Designing a minibinder against an Xcc1710-like domain

The target was an Xcc1710-like domain-containing protein from Pseudomonadota, possibly just one domain of it. Its site spanned helices, loops and a strand, mixing hydrophobic and charged side chains.

Target sequence: MKLHSSVTTGLLAITAYDARHIAVNGRPLTRSFLLTPQRLIEDWPPDSIDSLTESDLQAVAGLDCPIVLLGTGPRQRFPAPALLRPLIERRVGVEVMDTHAACRTYNILMAEGRDVAAALIIECAG

The starting binder, 63 residues long: QALYFFEEFREIMKLAYRELRRRLAEAGNDEERADAIEDFRRQIEGNEAYYEELMEYEAELQQ

All structures and binding changes were computed from predicted interfaces, and none was measured.

Introducing N47I into the binder was predicted to lower its affinity sharply. Asn47, on the binder's second helix, had rested against target Phe78 and hydrogen-bonded to the backbone of target Val96. An isoleucine side chain cannot make that bond, which probably explained the loss.

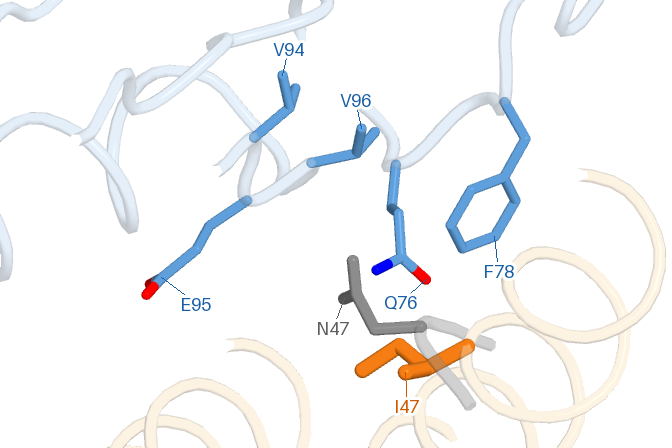
N47I near target Phe78 and Val96, with the old side chain gray, the new one orange and target residues blue. These views use one predicted model apiece and draw its polar contacts as dashes; the description keeps to bonds found in a majority of the models.

Variant E58S behaved as a weaker binder in the model. Binder Glu58 had leaned on target Ile88, and serine may have been too short to reach it, although the candidate could not be placed reliably.

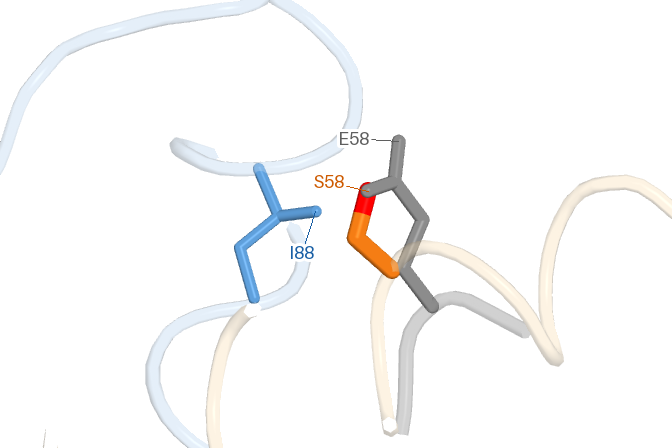
E58S beside target Ile88.

The predicted interface for Y4F was about as good as that of the working design, the best so far. On the binder's first helix, Tyr4 had touched target Arg91 and bonded to its backbone, whereas phenylalanine only grazed target Ile88, Val92 and Gly93. The hydroxyl seemed dispensable, but the replacement was not kept.

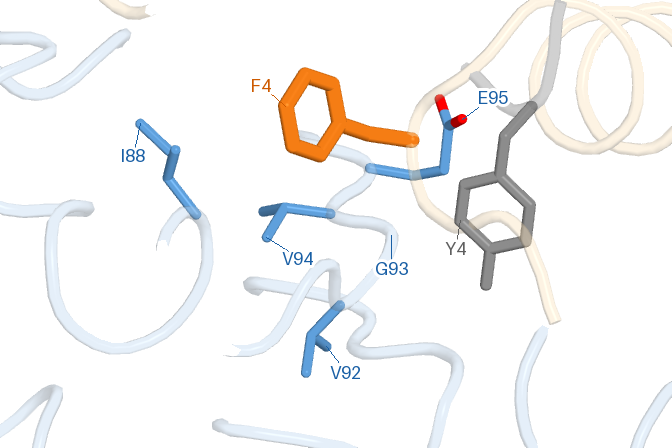
Y4F near target Ile88, Val92 and Gly93, with the old binder overlaid on the new pose.

Introducing R22D lowered the predicted affinity. Binder Arg22 had sat near target Arg104, so reversing its charge might have relieved repulsion. The contacts did not explain the loss.

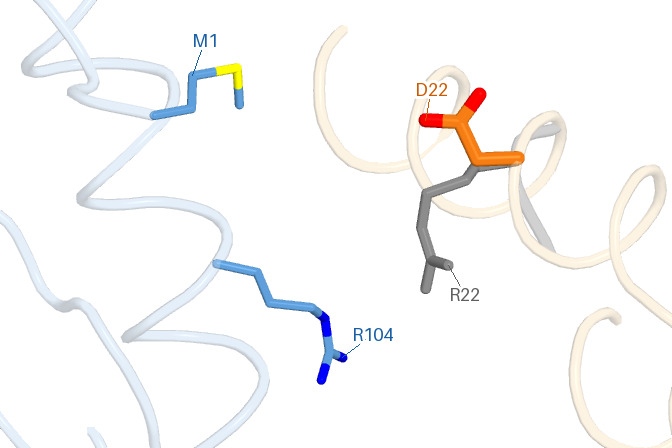
R22D with target Met1 and Arg104.

Variant F9N+E11V+R22F+Y50I was modelled as a compromised binder. Binder Phe9 had brushed target Glu95, and binder Glu11 had formed a salt bridge with target Arg114. Binder Tyr50 had lain against target Phe78, Pro79, Leu84 and Val96, bonding to the Pro79 backbone. Losing that ring or the bridge could have hurt, but neither was tested alone.

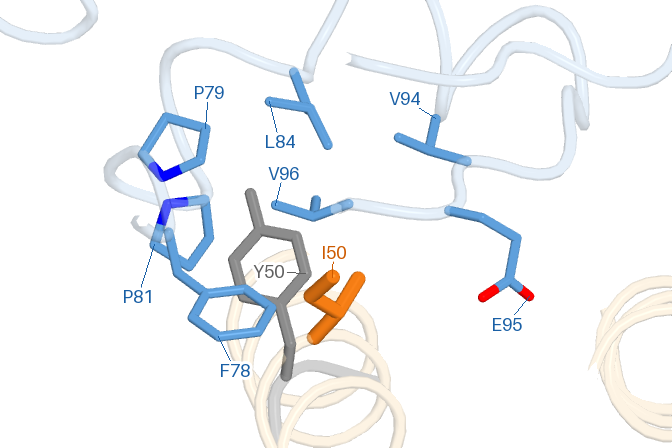
Y50I on the earlier pose, among target Phe78, Pro79, Leu84 and Val96.

The computed interface for I12N was far worse than the working design's. Binder Ile12 had pressed against Glu95 in the target's strand. Even glutamate has a nonpolar stem, which presumably suited isoleucine better than a polar amide.

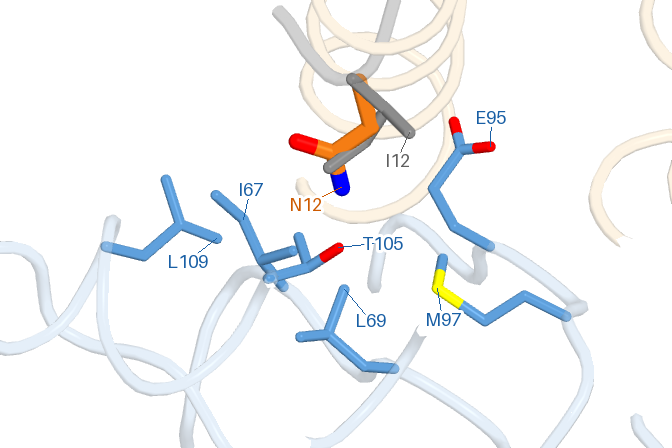
I12N on the earlier pose, near target Ile67, Leu69 and Glu95.

Introducing Y4F+E8R+E11S+L15E was expected to weaken binding greatly. Binder Glu8 had contacted target Ile67 and Gly93, while binder Leu15 had covered target Thr105, Ile108 and Leu109. Both positions changed charge, and serine could not keep the bridge to target Arg114. Since Y4F alone had been neutral, suspicion fell on the other replacements.

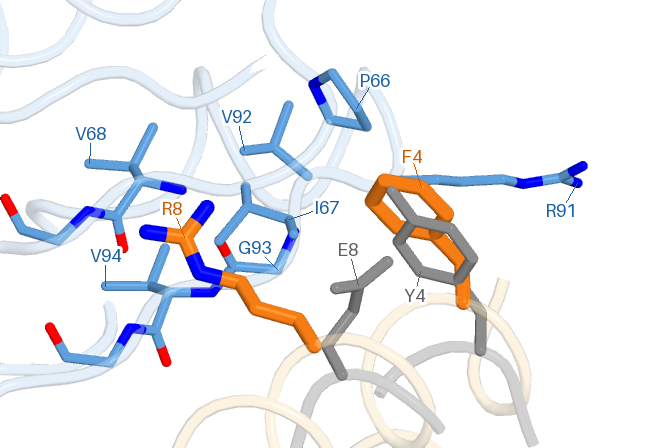
E8R and Y4F on the earlier pose, near target Ile67, Arg91 and Gly93.

Variant I12E was a much poorer binder in the prediction. It put a carboxylate where binder Ile12 had met target Glu95, possibly adding repulsion. Because neutral asparagine had also fared badly, lost hydrophobic packing was the likelier common cause.

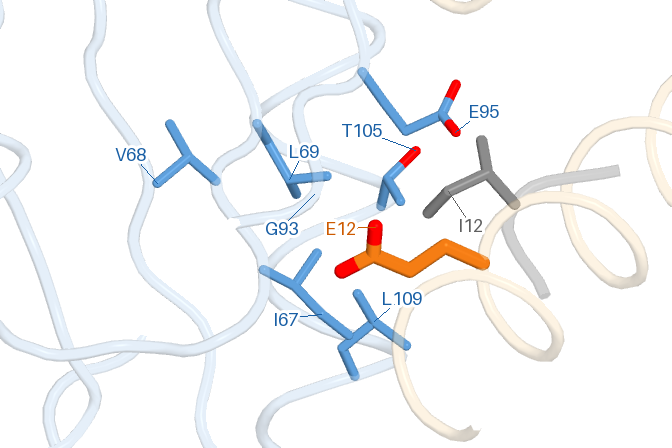
I12E on the earlier pose, near target Ile67, Glu95 and Leu109.

For L15K, the modelled interface fell far below the working design's. Lysine's long, positively charged side chain may have been hard to accommodate where binder Leu15 had met target Thr105, Ile108 and Leu109.

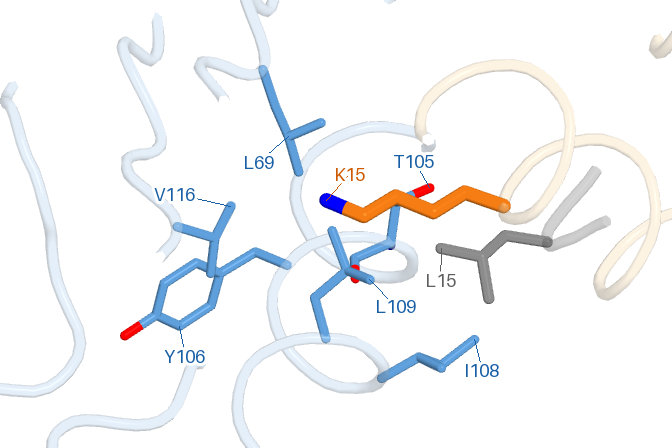
L15K on the earlier pose, beside target Thr105, Ile108 and Leu109.

Introducing Q1D left the predicted affinity about unchanged. Binder Gln1 had scarcely reached target Arg91, whereas aspartate made a salt bridge and a backbone hydrogen bond with it. Such bonds at a chain end often contribute little, because the end is mobile and water competes. The working design kept Gln1.

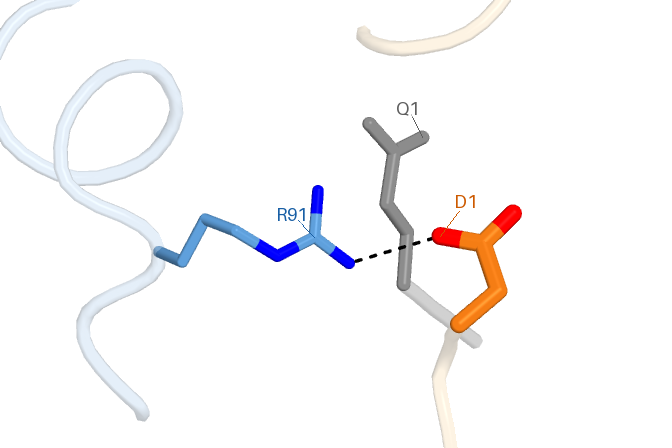
Q1D beside target Arg91.

Variant F5M came out as a weaker binder in the calculation. Binder Phe5 had only skimmed target Ile88, Val92 and Gly93, and methionine held no consistent contact. The rigid ring may have filled this space better than a flexible chain.

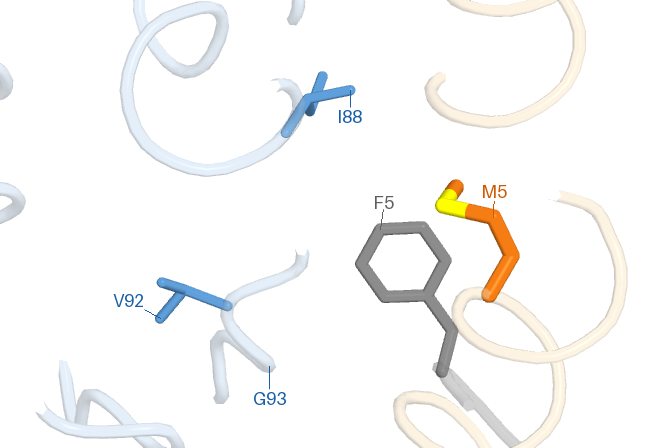
F5M near target Ile88, Val92 and Gly93.

The predicted interface for F5Y+N47H+L54K+Y57S was far worse than the working design's. Binder Leu54 had nestled against target Pro81 and Leu84, and binder Tyr57 against target Pro81, Ala82 and Ile88. Lysine and serine probably suited this nonpolar patch poorly. However, the candidate also altered binder Phe5 and the backbone-bonding Asn47, so no single cause could be assigned.

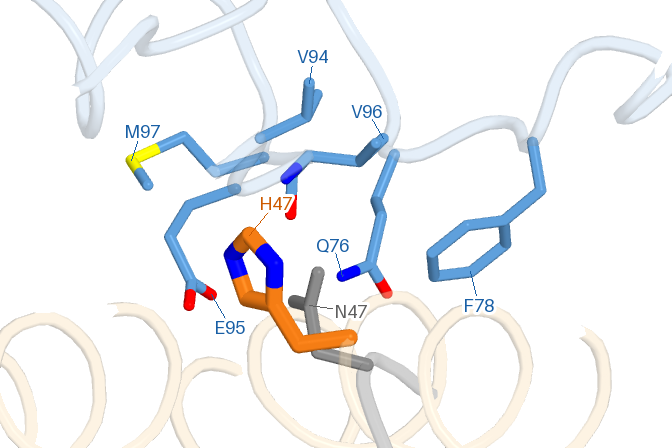
N47H on the earlier pose, near target Phe78 and Val96.

Introducing Y57K cut the predicted affinity severely. This isolated binder position 57, suggesting that target Pro81, Ala82 and Ile88 favored a broad aromatic face over a slender, charged chain. The starting sequence was still the working design.

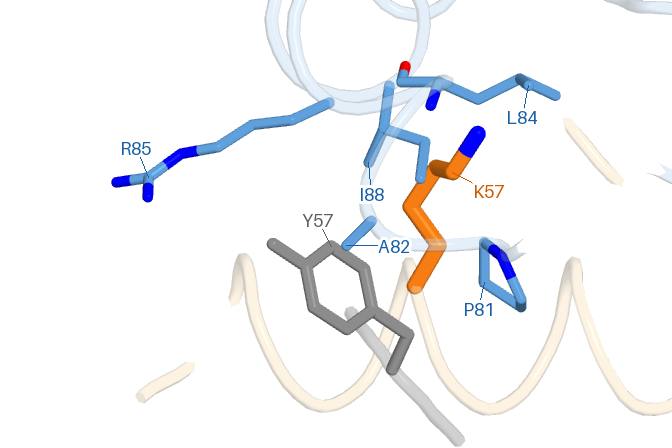
Y57K on the earlier pose, beside target Pro81, Ala82 and Ile88.

Variant E19D behaved as an improved binder in the model. Binder Glu19 had formed a salt bridge with target Arg104, and the shorter aspartate kept it while also packing against that arginine. Binder Arg23 now touched Arg104 too, despite their like charges, and binder Glu11 no longer lay close to target Glu112. A snugger fit plausibly explained the gain, and this candidate became the working design.

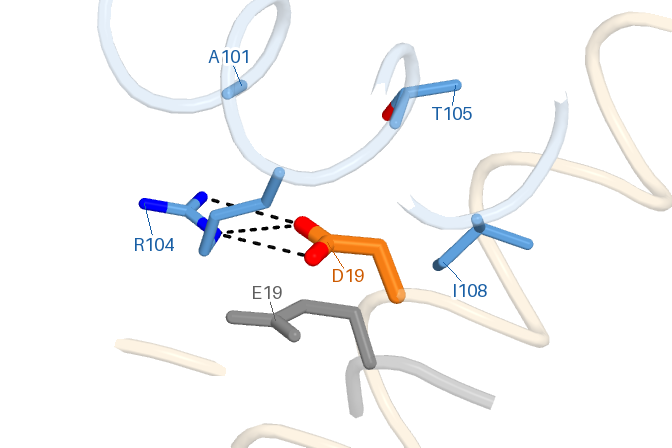
E19D with target Ala101, Arg104, Thr105 and Ile108.

The computed interface for Y4F+E8S+L15D+E58W was far better than that of the new working design. Binder Trp58 spread across target Arg85 and Ile88, where glutamate had met only Ile88. Binder Phe4 lay against target Arg91 and Val92, giving up the bond that tyrosine had by then made to the Val92 backbone, and binder Ser8 loosened the contact with target Gly93. Binder Asp15 kept leucine's contact with target Leu109 but traded target Thr105 for Glu95, a like charge.

Elsewhere, binder Phe5 settled onto target Ile88 as binder Tyr57 left it, and binder Glu53 reached target Pro81. Binder Arg42 moved away from target Arg75 and gained a backbone hydrogen bond with target Gln76. Tryptophan's large surface was a plausible contributor, but no replacement could be credited alone, and Asp15 may merely have been tolerated. All four were carried forward.

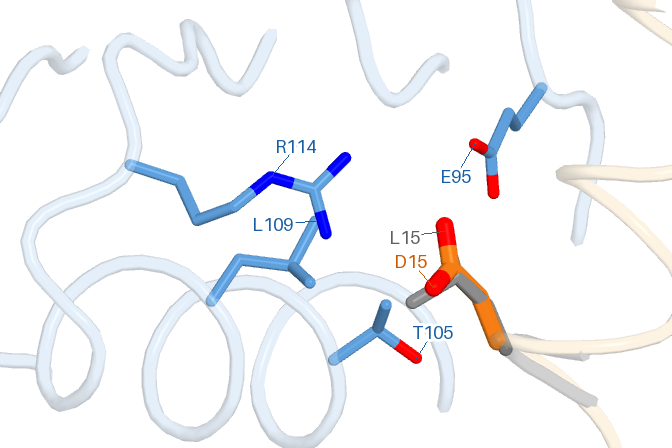
L15D among target Glu95, Thr105, Leu109 and Arg114.

Introducing F4I+Y50E+E53P+Y57F was predicted to reduce affinity steeply. It put a charge where binder Tyr50 had met target Phe78 and Leu84, and a helix-disrupting proline where binder Glu53 had met target Pro81. Either seemed more damaging than the milder replacements facing target Arg91 and Ala82, though their effects were not separated.

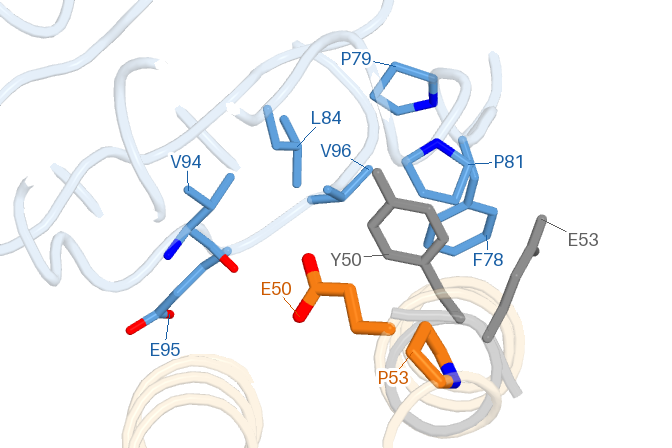
Y50E and E53P on the earlier pose, near target Phe78, Pro81 and Leu84.

Variant F5I+E11K+Y51F+L54D was modelled as a badly compromised binder. It removed the binder ring on target Ile88, reversed the charge facing target Arg114, and deleted the binder Tyr51 hydroxyl that had bonded to the backbone of target Val94. It also set an acid against target Pro81 and Leu84. Any of these could have contributed.

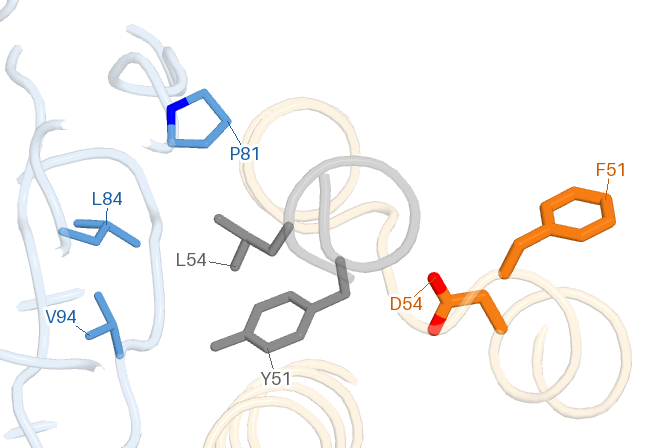
Y51F and L54D on the earlier pose, with target Pro81, Leu84 and Val94.

For N47I, tried again on the current working design, the predicted interface was far worse. Binder Asn47 had still touched target Phe78 and bonded to the backbone of target Val96, so that interaction apparently mattered despite the gains elsewhere.

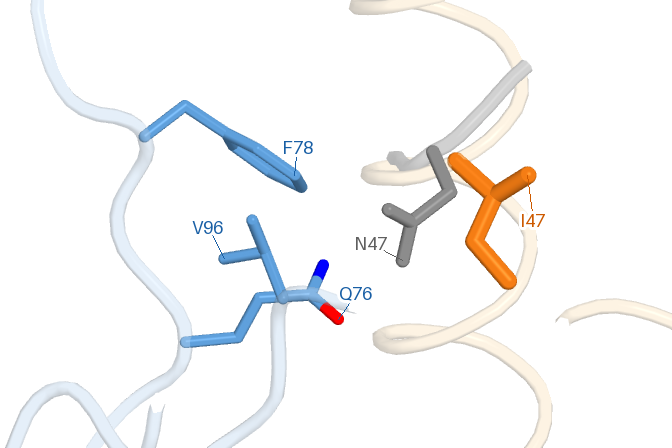
N47I on the earlier pose, with target Gln76, Phe78 and Val96.

The best design overall carried Y4F+E8S+L15D+E19D+E58W and was predicted to bind far better than the start.

Final sequence: QALFFFESFREIMKDAYRDLRRRLAEAGNDEERADAIEDFRRQIEGNEAYYEELMEYWAELQQ

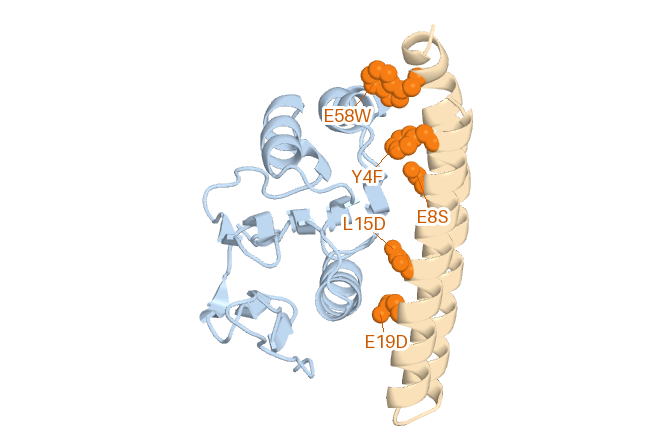
The final complex, with the target pale blue, the binder pale orange and side chains that differ from the start as orange spheres.

On the binder's second helix, the predictions favored side chains that bonded to the target's backbone: Asn47 most clearly, with Tyr50 and Tyr51 tested only in combinations. They also favored broad nonpolar cover from binder Tyr50, Leu54, Tyr57 and Trp58 over the target surface running from Phe78 to Ile88.

On the first helix, they favored an aromatic Phe5, a hydrophobic Ile12, a retained Arg22 and a short acid at position 19 facing target Arg104. Binder Glu11 and Arg18 supplied salt bridges to target Arg114 and Glu112, respectively, and binder position 4 accepted tyrosine or phenylalanine. The predictions argued against isoleucine at binder position 47, polar residues at 12, lysine at 15 or 57, and serine at 58. Charge pairing alone was a poor guide, since both predicted gains came with added packing.